Substitutions in a nanobody designed against a Maribacter GIY-YIG domain-containing protein

The target was a GIY-YIG domain-containing protein from Maribacter, with the sequence: MNLTEELRHSIIERLQLTEKLAKKTNLELSDKEFLIERKELQQENSKKLESRIKSSFNNSEDGIVYTIELLDCNQYQEVKKHFENAKKEKKDGRKYSKVNTENIACKYLYVGSSKGKNLATRMRSHFGLGGKSVYSMHLFYSFPKDVDCKFKISLYKVDMPNQEKNPINLLELYEQELWNQCKPMFGKQSGLL

The starting nanobody, numbered sequentially along its chain, was: QVQLQESGGGLVQAGGSLKLSCTASGLTSTIANMGWFRQIARKKREFVASISSVAGRTNYLDSVKGRFIISRDDAKNTLYLQMNSLKPEDTAVYYCAATRNLLGPGEVEGYRYWGQGTQVTVSS

Structure prediction before any mutation:
Amino acid sequence: MNLTEELRHSIIERLQLTEKLAKKTNLELSDKEFLIERKELQQENSKKLESRIKSSFNNSEDGIVYTIELLDCNQYQEVKKHFENAKKEKKDGRKYSKVNTENIACKYLYVGSSKGKNLATRMRSHFGLGGKSVYSMHLFYSFPKDVDCKFKISLYKVDMPNQEKNPINLLELYEQELWNQCKPMFGKQSGLL
Amino acid sequence: QVQLQESGGGLVQAGGSLKLSCTASGLTSTIANMGWFRQIARKKREFVASISSVAGRTNYLDSVKGRFIISRDDAKNTLYLQMNSLKPEDTAVYYCAATRNLLGPGEVEGYRYWGQGTQVTVSS
């Protein structure tokens, strides 16, 4: 078998193993819905919000795919424009996520993945309560003050069977597909893109 | 625990329309997909349509595609099935179903919660 045939065979085998695992994988919605109101994104409320985030997420090794979406409002263009301005100006010296340009169904702000143990830290970053150098939404600084909506965080546990070999990261593949379906305003599609 | 209650079934002439409703109560925040199944007399329940809580993605049985429209009202926790251009072969008990699994399968085994069913009868 020459080198090119060995490479083809290896890729096919990885895809077959990945298909077998995917057929046994579920994306289970958590009963721990987390809702943040716009008024909580104010300086006098930041300590209370941070405490609520820290207490709301499990400290687990589970792979989680999550969505962050807007409820009770439809001012999507104003939200996007305000974020673009915050990113352009590097507001508060922070690094802001990519703004996606072809998104016409805009209720979803972000799609991502994390281990359960890291969710609180990641959510603090998205809401602007963490460090400045992490690429995230930093909503405390990037969300318009006059748009009154709620933020809904939905968590999906990627429930995979135990396996000895997994040559492709299924958590990343499910994040990529959820990103494609949600078409979020912000954040790159994970992986090769 | 989630409870599902169907309504809107009945007798209709071929070519007519009906709109089914399914109201969810209880732990409805745990629902990631909802769907309709039907049971024609002496046959297994078959998938009719589903709708995801993420992005409203829908799937349909091929034989109802273009005639049936599934939709959801999140504020009312209510699932709908608009059935148009009804045929006698659509006669069945229609069941509302729900699951926590975002990868909503087209199979009965993938759904954890079920309603009691509502009869739809289409006369020629």

All structures and binding outcomes described here were computed, and none was confirmed by experiment.

The first mutant changed asparagine 101 to leucine in the binder's CDR3. Asn101 had packed against target Asn26 and hydrogen-bonded to it and to the backbone of Leu27. The mutant was predicted to bind more strongly than the starting design and became the parent sequence. Leu101 lay against Asn26 and Glu28 of this target strand, while binder Arg100 gained packing on Glu28 and binder Leu103 formed a backbone hydrogen bond with Leu27. Closer pairing with the strand may have compensated for the lost side-chain bonds.

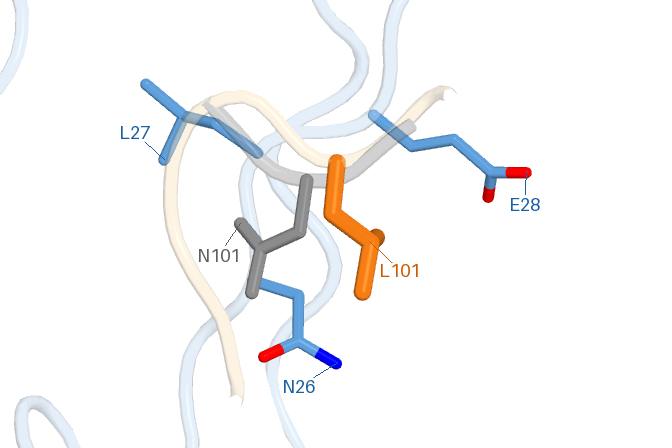
Asparagine 101 to leucine beside target Asn26, Leu27 and Glu28, with the old side chain gray, the new one orange and target residues blue. The close-ups each come from a single predicted structure, whose polar contacts are dashed; the text goes by what most predictions agree on, which may be fewer bonds.

The second mutant combined valine 54 to aspartate and alanine 55 to leucine in CDR2 with leucine 102 to valine in CDR3. Val54 had touched target Leu178, and Ala55 had made a backbone hydrogen bond to target Tyr108. Leu102 had paired with the backbone of target Leu27 and packed against Leu27 and Tyr156. The combination fell far below the parent sequence in predicted binding, and no reliable complex emerged. A charge beside Leu178 or a shorter side chain at 102 could each have spoiled hydrophobic packing.

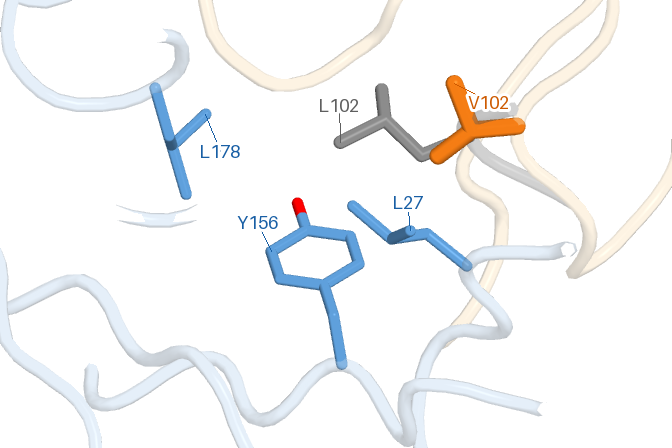
Leucine 102 to valine, overlaid on the parent pose, with target Leu27, Tyr156 and Leu178.

Next came threonine 30 to serine in CDR1, arginine 57 to alanine in CDR2 and leucine 101 to asparagine. The old residues had rested on target Asp31, Gln181 and the Asn26/Glu28 pair, respectively. Modelling indicated essentially unaltered binding, so the parent sequence was kept. Ser30 still met Asp31, Ala57 hardly reached Gln181, and Asn101 recovered its hydrogen bonds as the contacts gained with leucine disappeared. The long, charged arginine was apparently dispensable.

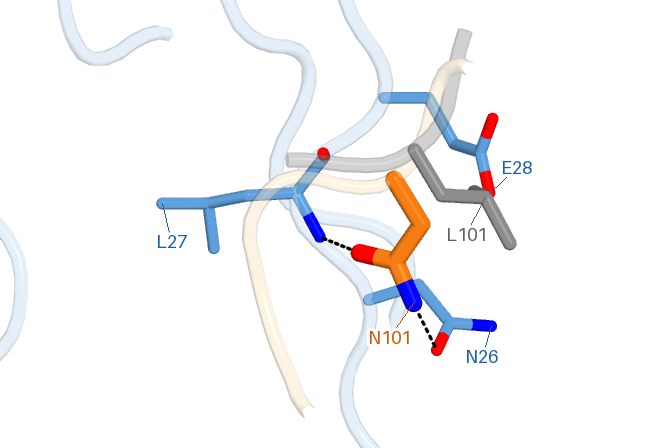
Leucine 101 to asparagine beside target Asn26, Leu27 and Glu28.

Threonine 30 to serine and leucine 101 to asparagine were then tested without the change at 57, again affecting the contacts with target Asp31, Asn26 and Glu28. In their presence, predicted binding appeared unaffected, and neither was retained. Asn101 again made its hydrogen bonds, and binder Ser53 gained one to target Tyr156, but binder Arg100 lost its salt bridge to Glu28. These exchanges may have balanced, and leucine's advantage at 101 evidently was not seen in every background.

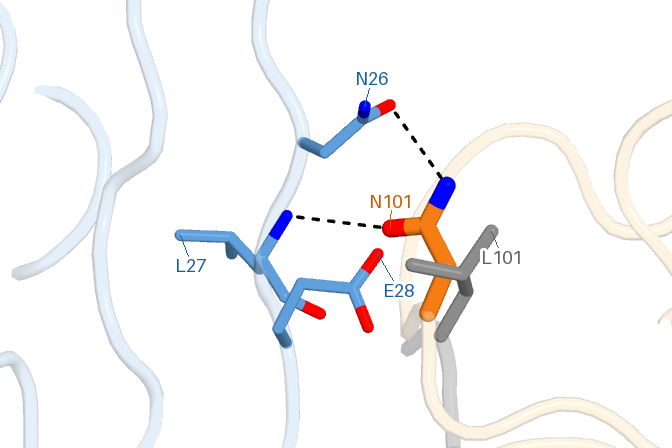
The substitution of leucine 101 to asparagine, with target Asn26, Leu27 and Glu28.

The fifth mutant changed leucine 102 to tyrosine and leucine 103 to isoleucine. Both CDR3 leucines had bonded to the backbone of target Leu27 and packed against that residue, with Leu102 also touching Tyr156 and Leu103 touching Tyr174. The pair pushed predicted binding sharply downward, leaving no dependable pose. A larger ring and a side chain branched near the backbone may have fitted poorly here, although their effects could not be separated.

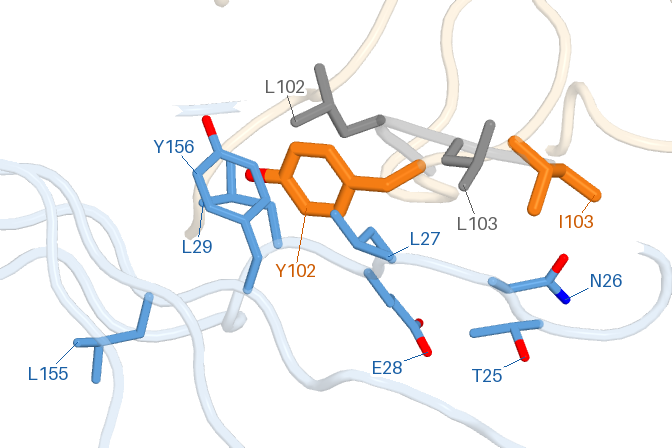
Leucine 102 to tyrosine and leucine 103 to isoleucine, overlaid on the parent pose, near target residues 25 to 29, Leu155 and Tyr156.

Serine 29 to glycine in CDR1 was combined with valine 54 to tryptophan and leucine 103 to tyrosine. Binder Ser29 had hydrogen-bonded to target Glu33, Val54 had touched target Leu178, and Leu103 had lain against target Leu27 and Tyr174. This mutant seemed, in the prediction, to bind far less strongly than the parent sequence and could not be placed with confidence. Crowding by either aromatic ring was plausible, as was loosening of CDR1 by glycine.

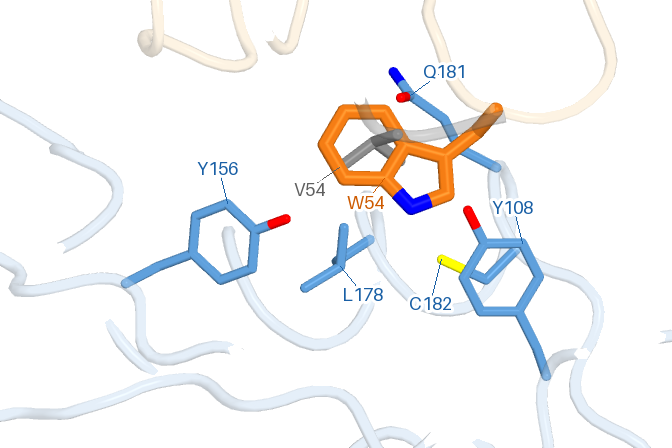
Valine 54 to tryptophan among target Tyr108, Tyr156, Leu178, Gln181 and Cys182.

Another mutant paired leucine 101 to asparagine with glycine 106 to phenylalanine, both in CDR3. Leu101 had packed on target Asn26 and Glu28, whereas Gly106 had no persistent target contact. The pair underperformed the parent sequence in the model. Asn101 made its usual exchange of contacts, and Phe106 found no stable partner. Since asparagine had been tolerated twice, phenylalanine may have disturbed the loop, but it was not tested alone.

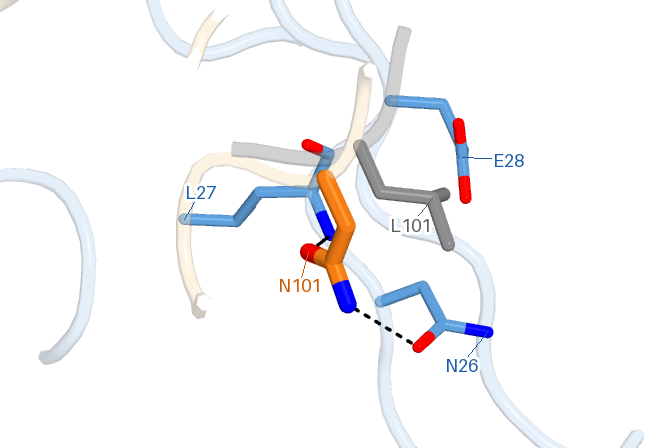
Leucine 101 to asparagine, shown with target Asn26, Leu27 and Glu28.

Glycine 106 to methionine was tested singly at the same noncontacting position. The calculation gave about the same binding, and the substitution was not carried forward. Met106 also stayed clear of the target, although binder Leu103 shifted its backbone bond and packing from target Leu27 to Asn26. Glycine was thus not essential at 106.

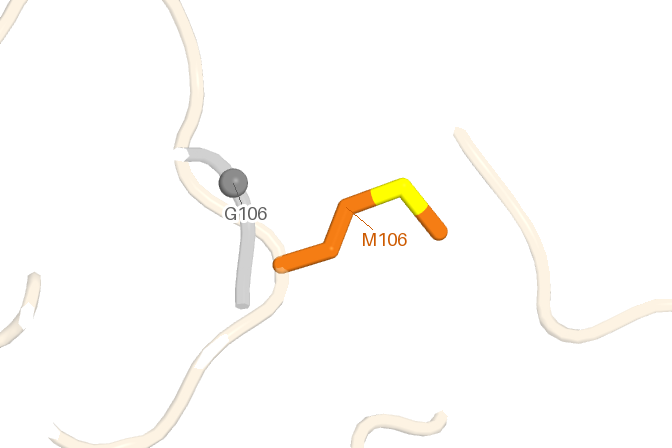
Glycine 106 to methionine, with no target residue near enough to be drawn.

The ninth mutant carried leucine 101 to tyrosine and leucine 102 to valine, replacing the residues that met target Asn26 and Glu28, and Leu27 and Tyr156, respectively. With these substitutions, modelled binding appeared greatly diminished, and no credible pose was obtained. Valine at 102 had now featured in two large losses, suggesting that leucine's reach mattered, though Tyr101 could also have contributed.

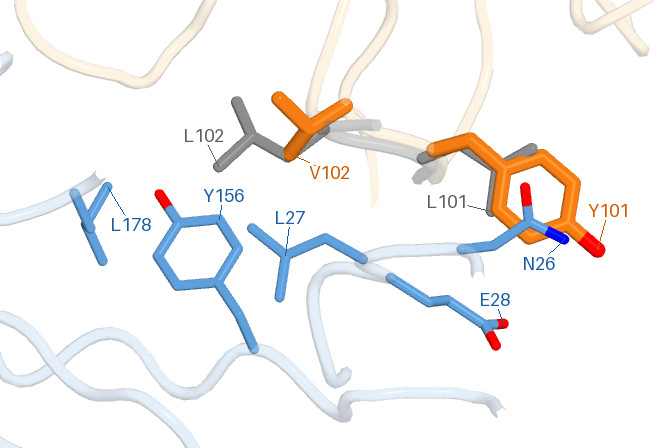
Leucine 101 to tyrosine and leucine 102 to valine near target Asn26, Leu27, Glu28, Tyr156 and Leu178.

Threonine 30 to proline was introduced with glycine 110 to alanine and arginine 112 to lysine. Thr30 had touched target Asp31, while the two CDR3 residues had no lasting contact. Together they moved predicted binding upward, and all three entered the parent sequence. Pro30 packed against target Leu29, Asp31, Lys32 and Glu33, whereas Ala110 and Lys112 remained away from the target. Binder Ser29 moved from Glu33 to Asp31, Ser53 bonded to target Tyr156, and Leu103 switched its backbone bond to target Asn26. Proline may have stiffened CDR1 against this target loop, but its contribution was not isolated.

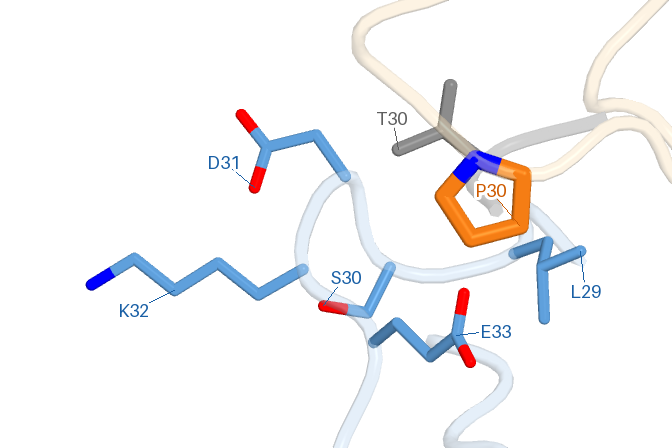
Threonine 30 to proline beside target Leu29, Ser30, Asp31, Lys32 and Glu33.

The next mutant combined serine 29 to methionine, arginine 57 to leucine and leucine 102 to glycine. The old residues had contacted target Asp31, Gln181 and the Leu27/Tyr156 pair, respectively. It was predicted to bind much more weakly than the new parent sequence and had no well-defined pose. Removing the side chain at 102 was the likeliest cause, since glycine offered nothing to pack against Leu27 and Tyr156.

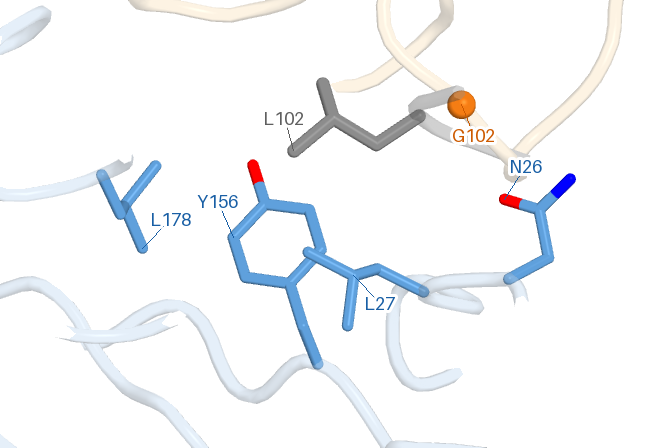
Leucine 102 to glycine, overlaid on the parent pose, with target Asn26, Leu27, Tyr156 and Leu178.

Serine 29 to glycine was then joined with leucine 101 to glutamate and leucine 103 to valine. Ser29 had touched target Asp31, and the two leucines had covered target Asn26, Leu27, Glu28 and Tyr174 between them. This set stood far behind the parent sequence in computed binding, again without a trustworthy complex. Glu101 may have been repelled by Glu28, and valine may have been too short to reach Tyr174.

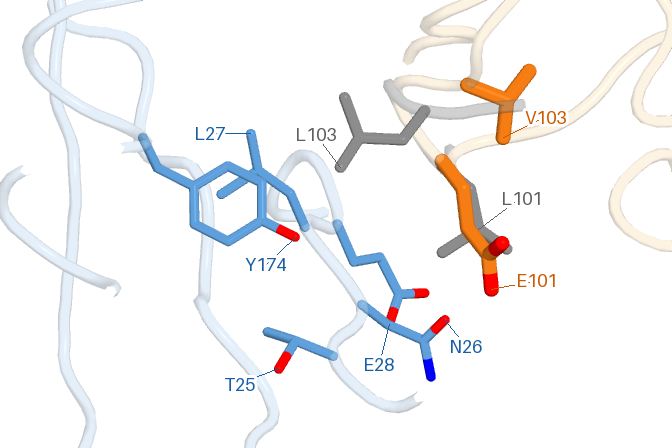
Leucine 101 to glutamate and leucine 103 to valine near target Thr25, Asn26, Leu27, Glu28 and Tyr174.

Serine 29 to threonine altered only the CDR1 residue lying against target Asp31. The model reported little change in binding, and serine was kept. Thr29 made the same contact, so the added methyl group apparently offered nothing useful.

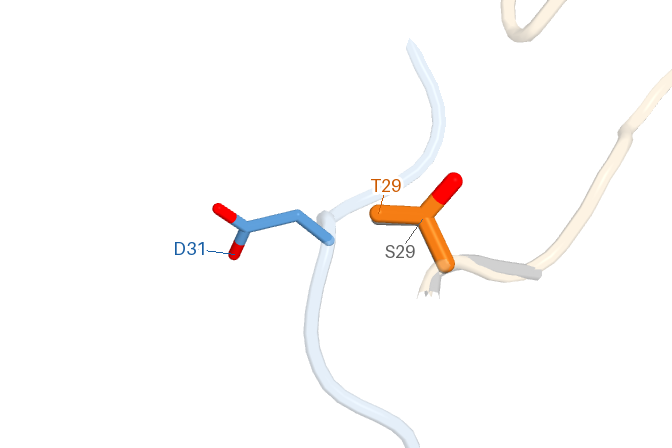
Serine 29 to threonine beside target Asp31.

Alanine 55 to glutamate and arginine 57 to histidine were made together in CDR2, where Ala55 had formed a backbone hydrogen bond to target Tyr108 and Arg57 had packed on target Gln181. In their presence, predicted binding appeared diminished. Glu55 touched Tyr108 without the hydrogen bond, and His57 only grazed Gln181. Because alanine at 57 had been tolerated with similarly little contact, the lost bond at 55 was the more probable explanation.

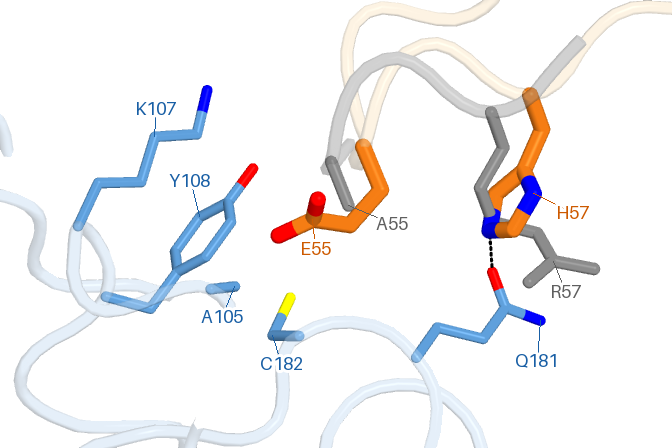
Alanine 55 to glutamate and arginine 57 to histidine near target Ala105, Lys107, Tyr108, Gln181 and Cys182.

Leucine 101 to histidine was examined alone, at the position facing target Asn26 and Glu28. It lowered predicted binding and was set aside. His101 touched the same two residues, so the contacts did not explain the decline.

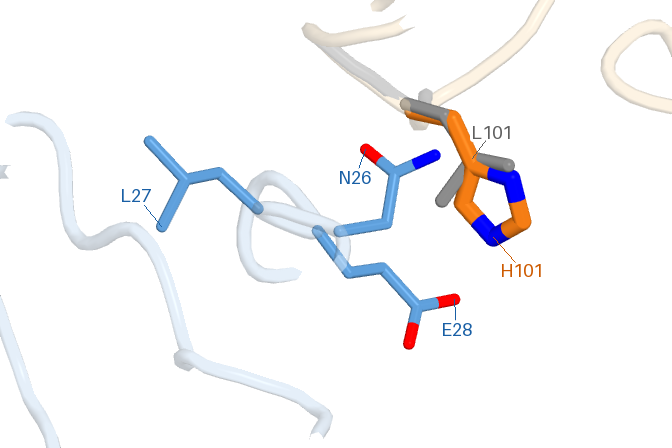
Leucine 101 to histidine beside target Asn26, Leu27 and Glu28.

Isoleucine 31 to methionine in CDR1 was paired with arginine 57 to leucine. Ile31 had only brushed target Leu29, and Arg57 had packed on target Gln181. The mutant was predicted to bind more strongly than the parent sequence, and both substitutions were retained. Met31 remained marginal, and Leu57 kept the contact with Gln181. Leucine may have packed against this helical residue with less loss of flexibility than arginine, but the contacts revealed no cause and neither substitution was isolated.

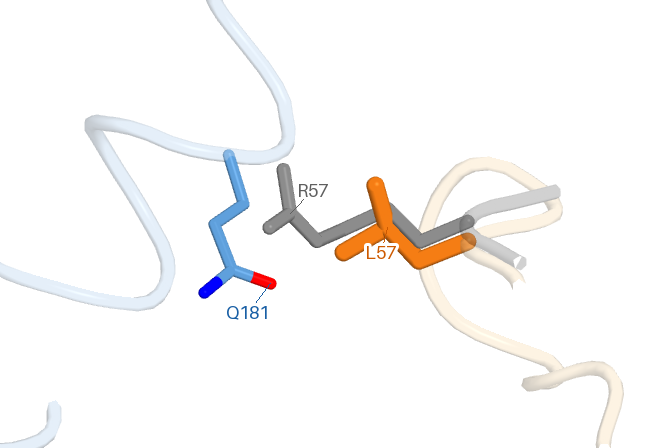
Arginine 57 to leucine beside target Gln181.

This mutant was the best design overall, carrying Pro30, Met31, Leu57, Leu101, Ala110 and Lys112. Its predicted binding was far better than that of the starting nanobody, although confidence in the interface was moderate. Its sequence was: QVQLQESGGGLVQAGGSLKLSCTASGLTSPMANMGWFRQIARKKREFVASISSVAGLTNYLDSVKGRFIISRDDAKNTLYLQMNSLKPEDTAVYYCAATRLLLGPGEVEAYKYWGQGTQVTVSS

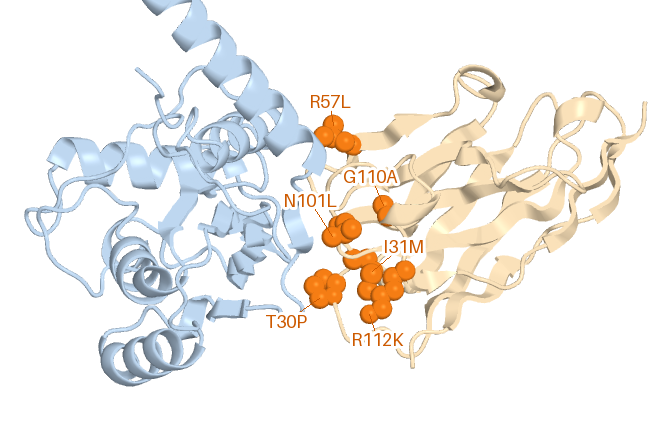
The final complex, with the target pale blue, the binder pale orange and side chains differing from the start shown as orange spheres.

Taken together, the predictions favored a binder whose CDR3 residues 100 to 103 ran along the target strand from Asn26 to Leu29. Arg100, which was never varied, bonded to the backbone of target Leu29 and formed a salt bridge with Glu28. Leucine was preferred at 101, where asparagine was sometimes equivalent and histidine was poorer. Leucines at 102 and 103 supplied backbone hydrogen bonds and hydrophobic packing against target Leu27, Tyr156 and Tyr174. Every mutant that replaced either lost its pose, though always alongside other substitutions.

Around this core, the predictions favored serine or threonine at binder position 29 and proline at 30 against the target's Asp31 loop, with Ala32 on target Leu29. In CDR2 they favored Ser53 bonded to target Tyr156, alanine at 55 with its backbone bond to target Tyr108, and leucine at 57 against target Gln181. They argued against shorter, beta-branched or aromatic replacements at 102 and 103 and, less certainly, against acidic or bulky residues at 54, 55 and 101.